# Minibinder substitutions against a Bacteroidota acyl-CoA thioesterase

The binder covers an exposed β-strand edge, a neighbouring helix and nearby loops on an acyl-CoA thioesterase from unclassified Bacteroidota. All structures and binding effects described here come from modelling, and none is an experimental finding.

Target sequence: MEFKKELEDFTHIIKIPIRYNDMDTFGHVNNKAYLSYLEEARIDFHKKVFNWNGKLDFNAVVAKIEINYLKPVFYGDTLYAYTRLSNIGNKSFEITTVFVVEKTDSKLIKVSDSKVVLVTIDLKTGKTAIISETEREKLEPLLNSKS

Starting design (68 residues): SPEDELREFLEDFAALFENATAEYTIELLEDPEGKLYYRLDMTIYNEDGDVLIELTAYIPKAYFEYRR

The binder's third strand pairs with the target strand running from Val62 to Tyr69. Its first helix lies against the target's Asn31, Lys32 and Leu35, while its second helix and tail reach the target loops around His28 and Pro72. Each candidate is compared with the working design, the best sequence up to that point.

## Leu9, Arg54, Ile57 and Lys58

The first candidate has leucine in place of Phe9, arginine in place of Glu54, isoleucine in place of Ala57 and lysine in place of Tyr58. Phe9 rests on the target's Asn31, Lys32 and Leu35. The others lie along the paired strand, where Ala57 meets target Tyr69 and Tyr58 covers target Glu66 and Asn68.

It is a poorer predicted binder and is dropped. Backbone pairing survives, but Leu9 misses target Leu35 and Lys58 misses target Glu66. Reduced coverage may contribute, though no substitution is isolated.

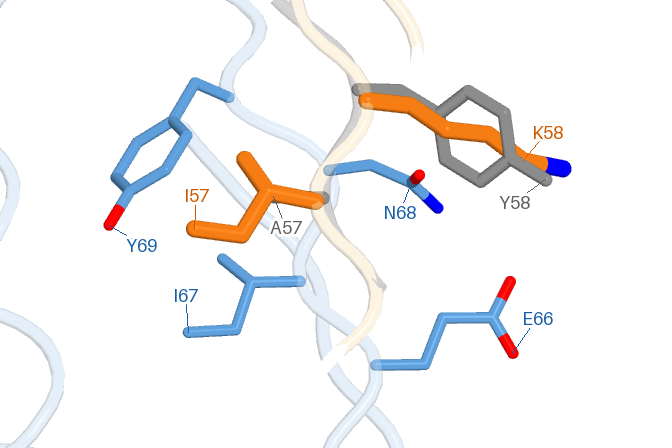
Lysine in place of Tyr58 and isoleucine in place of Ala57 beside target Glu66 to Tyr69, with old side chains gray, new ones orange and target residues blue. Here and below, any dashes link polar atoms that lie close in one sampled model; a bond that most other predictions lack is treated as absent in the text.

## Asp16 and Ile56

Aspartate goes in place of Leu16, a first-helix residue with no lasting target contact, and isoleucine in place of Thr56, which pairs with target Ile65 and Ile67 and touches Glu66.

The result is a better predicted binder and becomes the working design. Asp16 forms a salt bridge with target Lys32, and Ile56 extends to target Lys64. Either could help: one complements a positive charge, and the other keeps a strand-favoring branched shape while adding nonpolar surface.

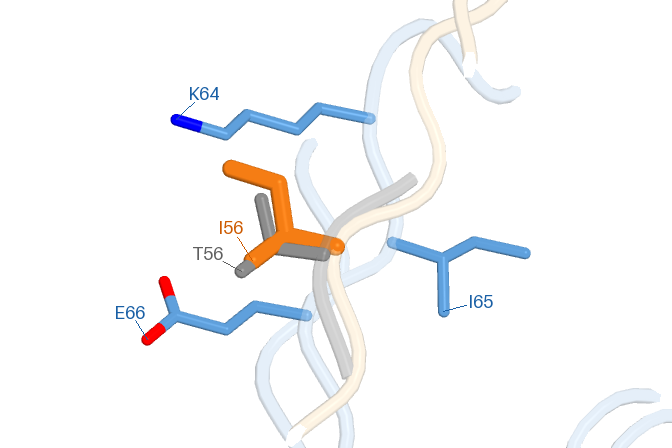
Isoleucine in place of Thr56, with target Lys64, Ile65 and Glu66.

## Asn6, Tyr64 and Asp66

This candidate carries asparagine in place of Leu6, tyrosine in place of Phe64 and aspartate in place of Tyr66. Leu6 grazes target Asn31, Phe64 now has no consistent contact, and Tyr66 leans on target Pro72.

Again the candidate is a better predicted binder, and all three substitutions carry forward. Asn6 sits clear of the target, Tyr64 brushes target Asn31, and Asp66 stays on Pro72. Binder Phe9 gains target Tyr69 and binder Tyr63 hydrogen-bonds to target Tyr34, although binder Asp12 loses its salt bridge. The benefit may be indirect.

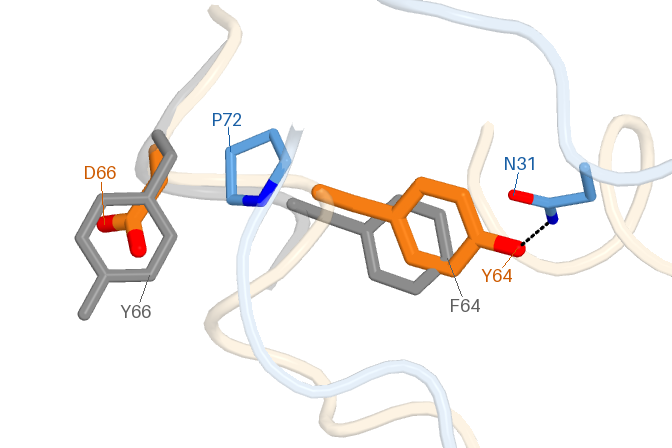
Aspartate in place of Tyr66 and tyrosine in place of Phe64, with target Asn31 and Pro72.

## Met54, Leu56, Gln59 and Lys66

The substitutions are methionine in place of Glu54, leucine in place of Ile56, glutamine in place of Ile59 and lysine in place of Asp66. Glu54 and Ile56 both touch target Lys64, Ile59 meets target Tyr69, and Asp66 meets target Pro72.

A far poorer predicted binder results, and it is discarded. Leu56 loses target Lys64, Lys66 only skims target His28 and Pro72, and binder Arg67 loses a salt bridge to target Asp24. Removing two branched strand residues while reversing a charge may unsettle both regions.

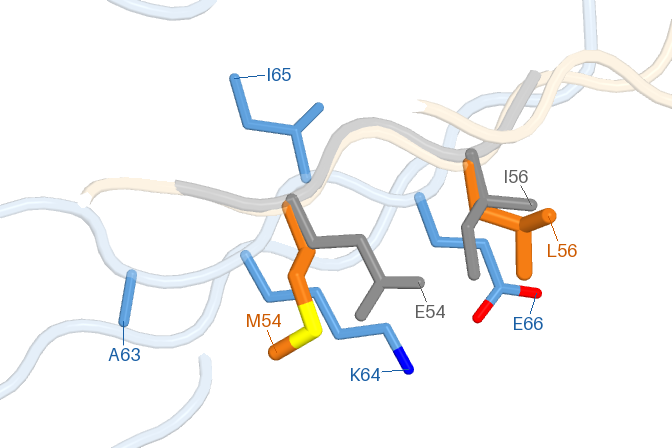
Leucine in place of Ile56 and methionine in place of Glu54, with target Ala63 to Glu66.

## Asp54 and Lys58

Here aspartate stands in place of Glu54, next to target Lys64, and lysine in place of Tyr58, which spans target Glu66 and Asn68.

Predicted binding is about the same, so the working design stays. Lys58 loses target Glu66, but both positions keep their backbone hydrogen bonds, which probably explains the tolerance. Lys58 alone now seems an unlikely cause of the first candidate's decline.

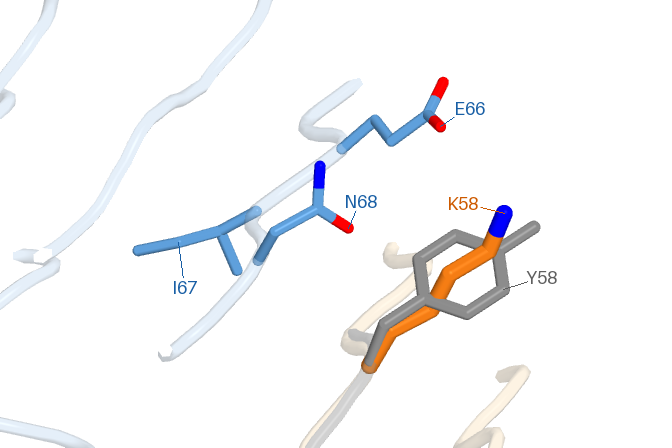
Lysine in place of Tyr58, with target Glu66, Ile67 and Asn68.

## Phe52, Met55, Val56 and Leu59

The strand receives phenylalanine in place of Leu52, methionine in place of Leu55, valine in place of Ile56 and leucine in place of Ile59. On the target, Leu52 grazes Val62 and Ala63, Leu55 contacts Leu35 and Ile65, Ile56 covers Lys64 and Glu66, and Ile59 meets Tyr69.

This makes a poorer predicted binder, which is not kept. Phe52, Met55 and Leu59 retain their predecessors' partners, but Val56 keeps only its backbone bonds, and binder Ile53 loses target Val62 and Ile65. Looser side-chain packing is a plausible cause.

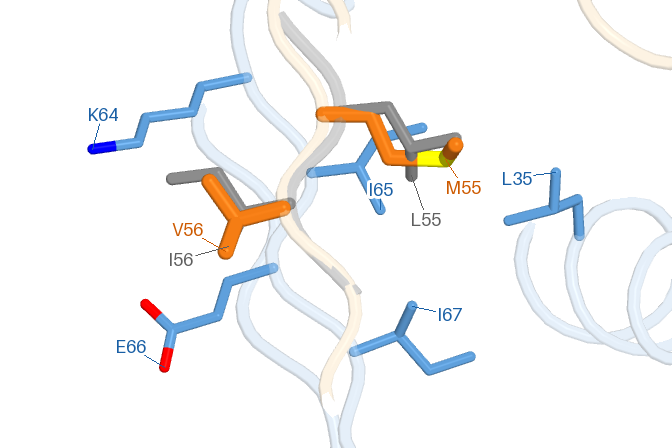
Valine in place of Ile56 and methionine in place of Leu55, with target Leu35 and Lys64 to Ile67.

## Asp5 and Ile54

Aspartate is tried in place of Glu5, which lies near the like charge of target Asp24, with isoleucine in place of Glu54, beside target Lys64.

The candidate is neither a better nor a poorer predicted binder, and the working design stands. Asp5 makes no lasting contact, while Ile54 preserves the pairing and the Lys64 contact. Position 54 apparently does not need a negative charge.

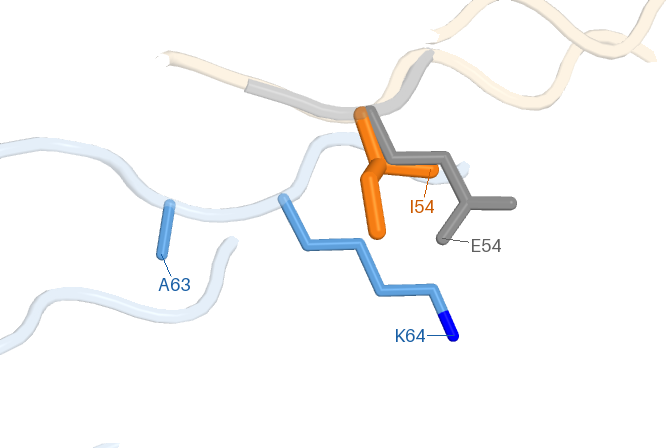
Isoleucine in place of Glu54, with target Ala63 and Lys64.

## Trp53, Asp54 and Leu63

This one has tryptophan in place of Ile53, aspartate in place of Glu54 and leucine in place of Tyr63. Ile53 contacts target Val62 and Ile65, and Glu54 target Lys64. Tyr63 nestles against target His28 and Tyr69 to Pro72, hydrogen-bonding to Asn31 and Tyr34.

It is rejected as a far poorer predicted binder. Trp53 and Asp54 keep the old partners, whereas Leu63 reaches only target Lys71 and Pro72. Asp54 is tolerated earlier, so the lost ring and hydroxyl are the likeliest cause, though tryptophan's bulk may contribute.

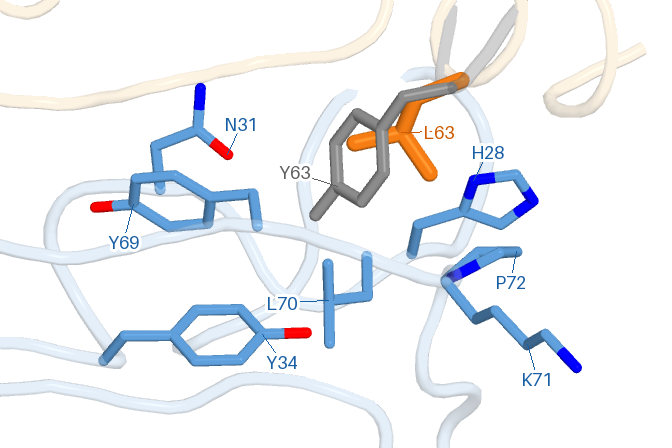
Leucine in place of Tyr63, with target His28, Asn31, Tyr34 and Tyr69 to Pro72.

## Gln8, Tyr13, Ile54 and Leu59

The candidate combines glutamine in place of Glu8, tyrosine in place of Phe13, isoleucine in place of Glu54 and leucine in place of Ile59. Glu8 has no regular partner, and the others touch target Leu35, Lys64 and Tyr69, respectively.

Together they give a better predicted binder, which takes over as the working design. The new residues keep the same partners, and binder Tyr63 loses target Tyr34 and Leu70, so the contacts do not explain the gain.

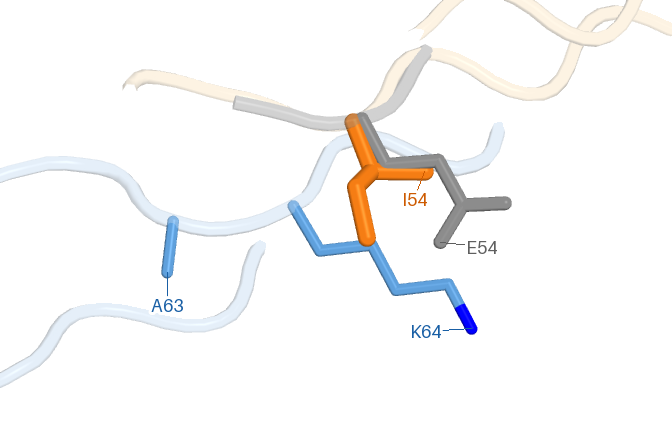
Isoleucine in place of Glu54, shown against target Ala63 and Lys64.

## Leu60 and Thr67

Leucine comes in place of Pro60, which lightly touches target Tyr69, and threonine in place of Arg67. That tail arginine forms a salt bridge with target Asp24, hydrogen-bonds to His28 and lies against Pro72.

The pair yields a poorer predicted binder and is set aside. Leu60 adds a backbone hydrogen bond to target Tyr69, but Thr67 merely brushes target Phe74. Losing arginine's reach and charge probably outweighs the longer pairing.

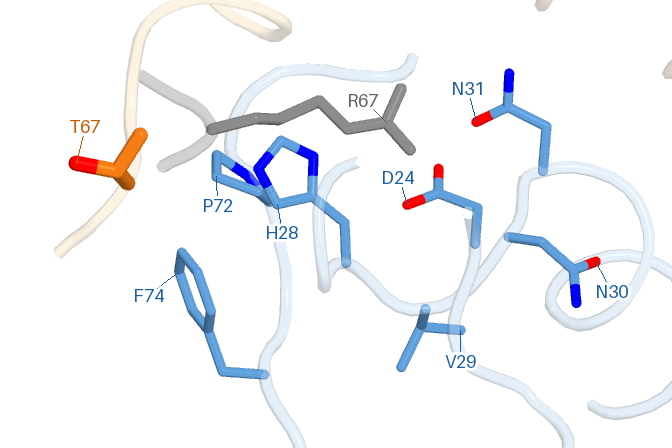
Threonine in place of Arg67, with target Asp24, His28 to Asn31, Pro72 and Phe74.

## Tyr5, Val56 and Thr58

Next come tyrosine in place of Glu5, valine in place of Ile56 and threonine in place of Tyr58. Glu5 is near target Asp24, Ile56 touches target Glu66, and Tyr58 covers target Glu66 and Asn68.

As a predicted binder it is roughly level with the working design, which is retained. Tyr5 meets target Phe26, Val56 holds Glu66, and Thr58 hydrogen-bonds to Asn68. The new contacts may offset the loss of binder Arg67's salt bridge and binder Tyr63's hydrogen bond to target Asn31.

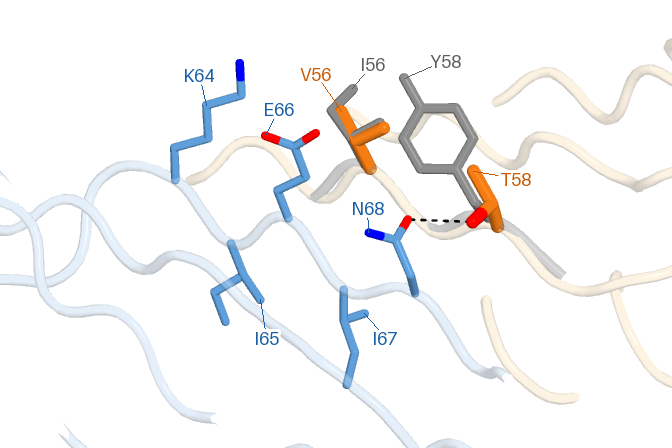
Valine in place of Ile56 and threonine in place of Tyr58, with target Lys64 to Asn68.

## Met56, Lys63 and Glu67

This candidate places methionine in place of Ile56, lysine in place of Tyr63 and glutamate in place of Arg67. Ile56 pairs with the target strand, Tyr63 engages target Asn31, Tyr69, Lys71 and Pro72, and Arg67 holds target Asp24 and His28.

It is a far poorer predicted binder and goes no further. No reliable pose emerges, so its contacts are unknown. In the earlier pose, Glu67 would face the like charge of target Asp24, and Lys63 would leave an aromatic site without a ring.

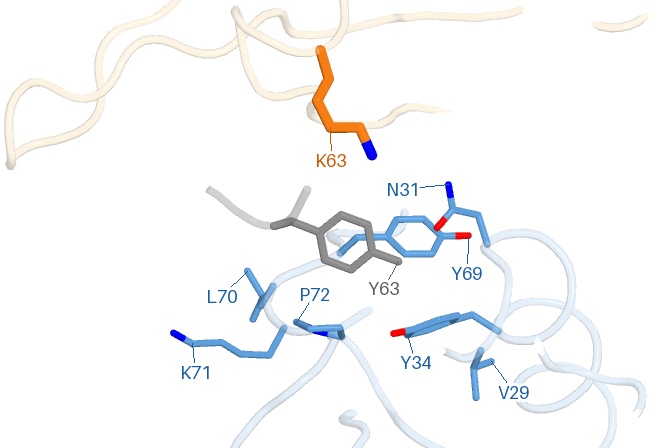
Lysine in place of Tyr63, overlaid on the earlier design's pose, with target Val29, Asn31, Tyr34 and Tyr69 to Pro72.

## Asp5, Lys9, Gln54 and Phe55

The set comprises aspartate in place of Glu5, lysine in place of Phe9, glutamine in place of Ile54 and phenylalanine in place of Leu55. On the target, Glu5 is near Asp24, Phe9 contacts Asn31, Lys32, Leu35 and Tyr69, Ile54 touches Lys64, and Leu55 meets Leu35 and Ile65.

What emerges is a far poorer predicted binder, also dropped. The pose shifts, Asp5 sits clear, and Lys9 only grazes target Asn31, while Gln54 and Phe55 keep the old partners. A positive charge replacing a well-packed ring near target Lys32 is the most plausible problem.

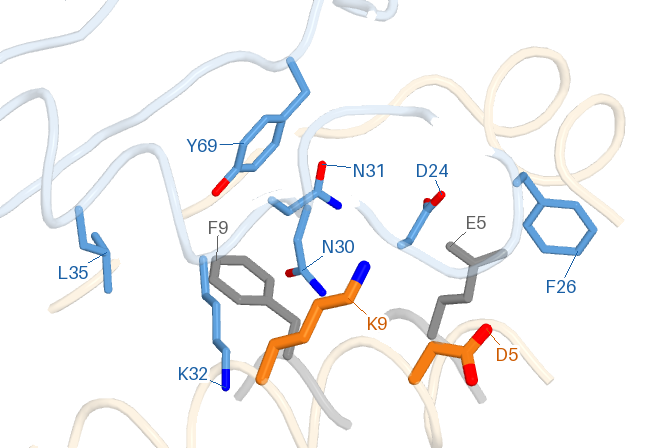
Lysine in place of Phe9 and aspartate in place of Glu5, with target Asp24, Phe26, Asn30 to Lys32, Leu35 and Tyr69.

## Trp5, His56, Thr59 and Lys67

Tryptophan is used in place of Glu5, histidine in place of Ile56, threonine in place of Leu59 and lysine in place of Arg67. Glu5 and Arg67 lie near target Asp24, Ile56 pairs with target Ile65 and Ile67, and Leu59 touches target Tyr69.

The working design stays, as this is a far poorer predicted binder. Trp5 reaches target Phe26, but His56 pairs with target Ile67 and Tyr69, suggesting that the strand slips by two residues. Thr59 loses contact, and Lys67 only skims target Phe74.

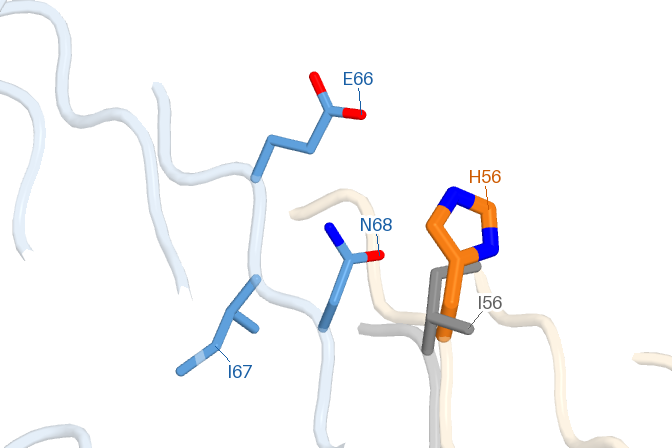
Histidine in place of Ile56, with the old binder overlaid on the new pose and target Glu66 to Asn68.

## Thr59, Arg63, Glu66 and Ser67

The binder takes threonine in place of Leu59, arginine in place of Tyr63, glutamate in place of Asp66 and serine in place of Arg67. Between them, the old residues cover the target's Asp24, His28, Asn31, Tyr69, Lys71 and Pro72.

This is a poorer predicted binder and is not adopted. Thr59 retains target Tyr69, but Arg63 just brushes target Asn31, and Glu66 and Ser67 have no stable partners. The loosened hold on the loops likely accounts for the decline.

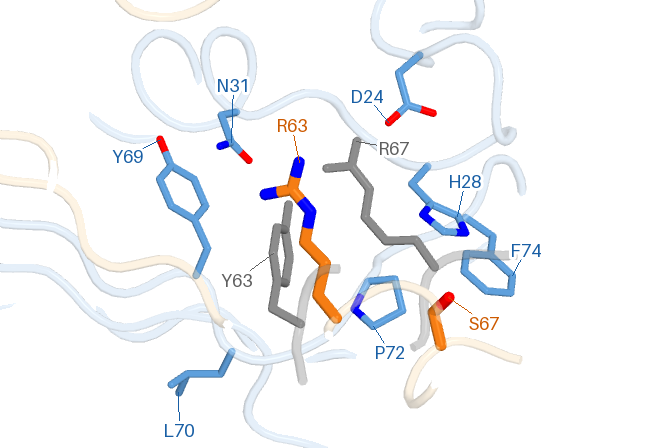
Arginine in place of Tyr63 and serine in place of Arg67, with target Asp24, His28, Asn31, Tyr69, Leu70, Pro72 and Phe74.

## Leu5, Gly57, Phe63 and Met67

Leucine appears in place of Glu5, glycine in place of Ala57, phenylalanine in place of Tyr63 and methionine in place of Arg67. Glu5 is near target Asp24, and Ala57 grazes target Ile67 and Tyr69. Tyr63 hydrogen-bonds to target Asn31, and Arg67 to target His28 alongside its Asp24 salt bridge.

The outcome is a far poorer predicted binder, which is discarded. Leu5 and Met67 reach target Phe26, and Phe63 covers target Tyr69 to Pro72, but those polar links vanish. Nonpolar contact seems not to replace them, and Gly57, which only skims target Ile67, may also weaken the strand.

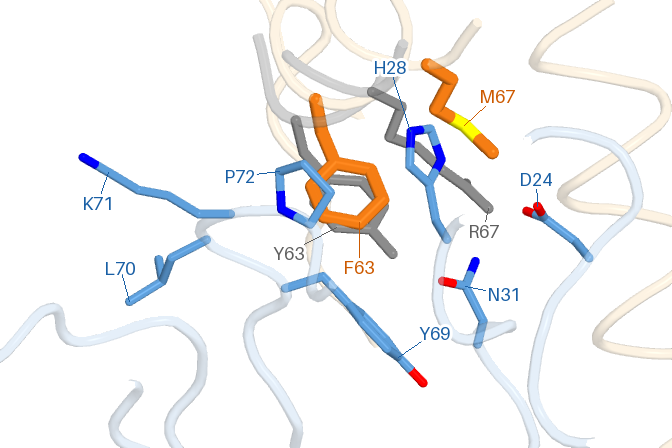
Phenylalanine in place of Tyr63 and methionine in place of Arg67, with target Asp24, His28, Asn31 and Tyr69 to Pro72.

## The final design

The best design carries Asn6, Gln8, Tyr13, Asp16, Ile54, Ile56, Leu59, Tyr64 and Asp66. It is a far better predicted binder than the start, with a confidently modelled interface.

Final sequence: SPEDENRQFLEDYAADFENATAEYTIELLEDPEGKLYYRLDMTIYNEDGDVLIILIAYLPKAYYEDRR

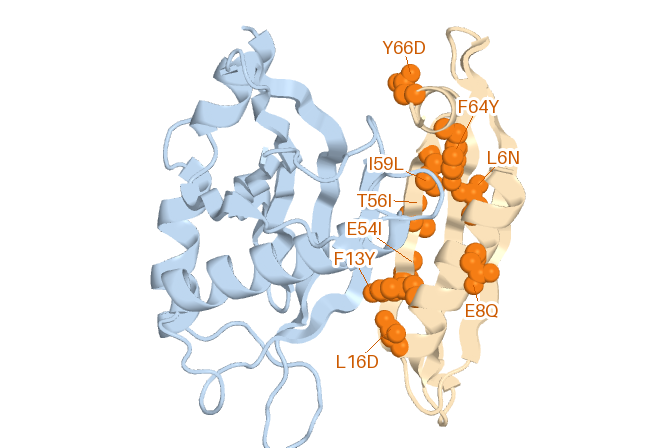
The final complex, with the target pale blue, the binder pale orange and side chains that differ from the start as orange spheres.

## What this target wants

The predictions favor a binder strand that pairs, through positions 54, 56 and 58, with the target's Ala63 to Tyr69. Positions 54 and 58 accept varied side chains, while 56 does best with isoleucine and can tolerate valine. Aliphatic residues at 53, 55 and 59 suit the target's Val62, Leu35, Ile65 and Tyr69.

Against the target helix, the favored designs have aromatic rings at binder positions 9 and 13 and an aspartate at 16 for target Lys32. At the loops, they keep binder Tyr63, with its ring against target Tyr69 to Pro72 and its hydroxyl available to Asn31, and binder Arg67 for target Asp24 and His28.

Every candidate that replaces Phe9, Tyr63 or Arg67 is a poorer predicted binder, as is every one with leucine, methionine or histidine at 56. These substitutions always come with others, so individual blame remains an inference, but they are the ones the predictions suggest avoiding.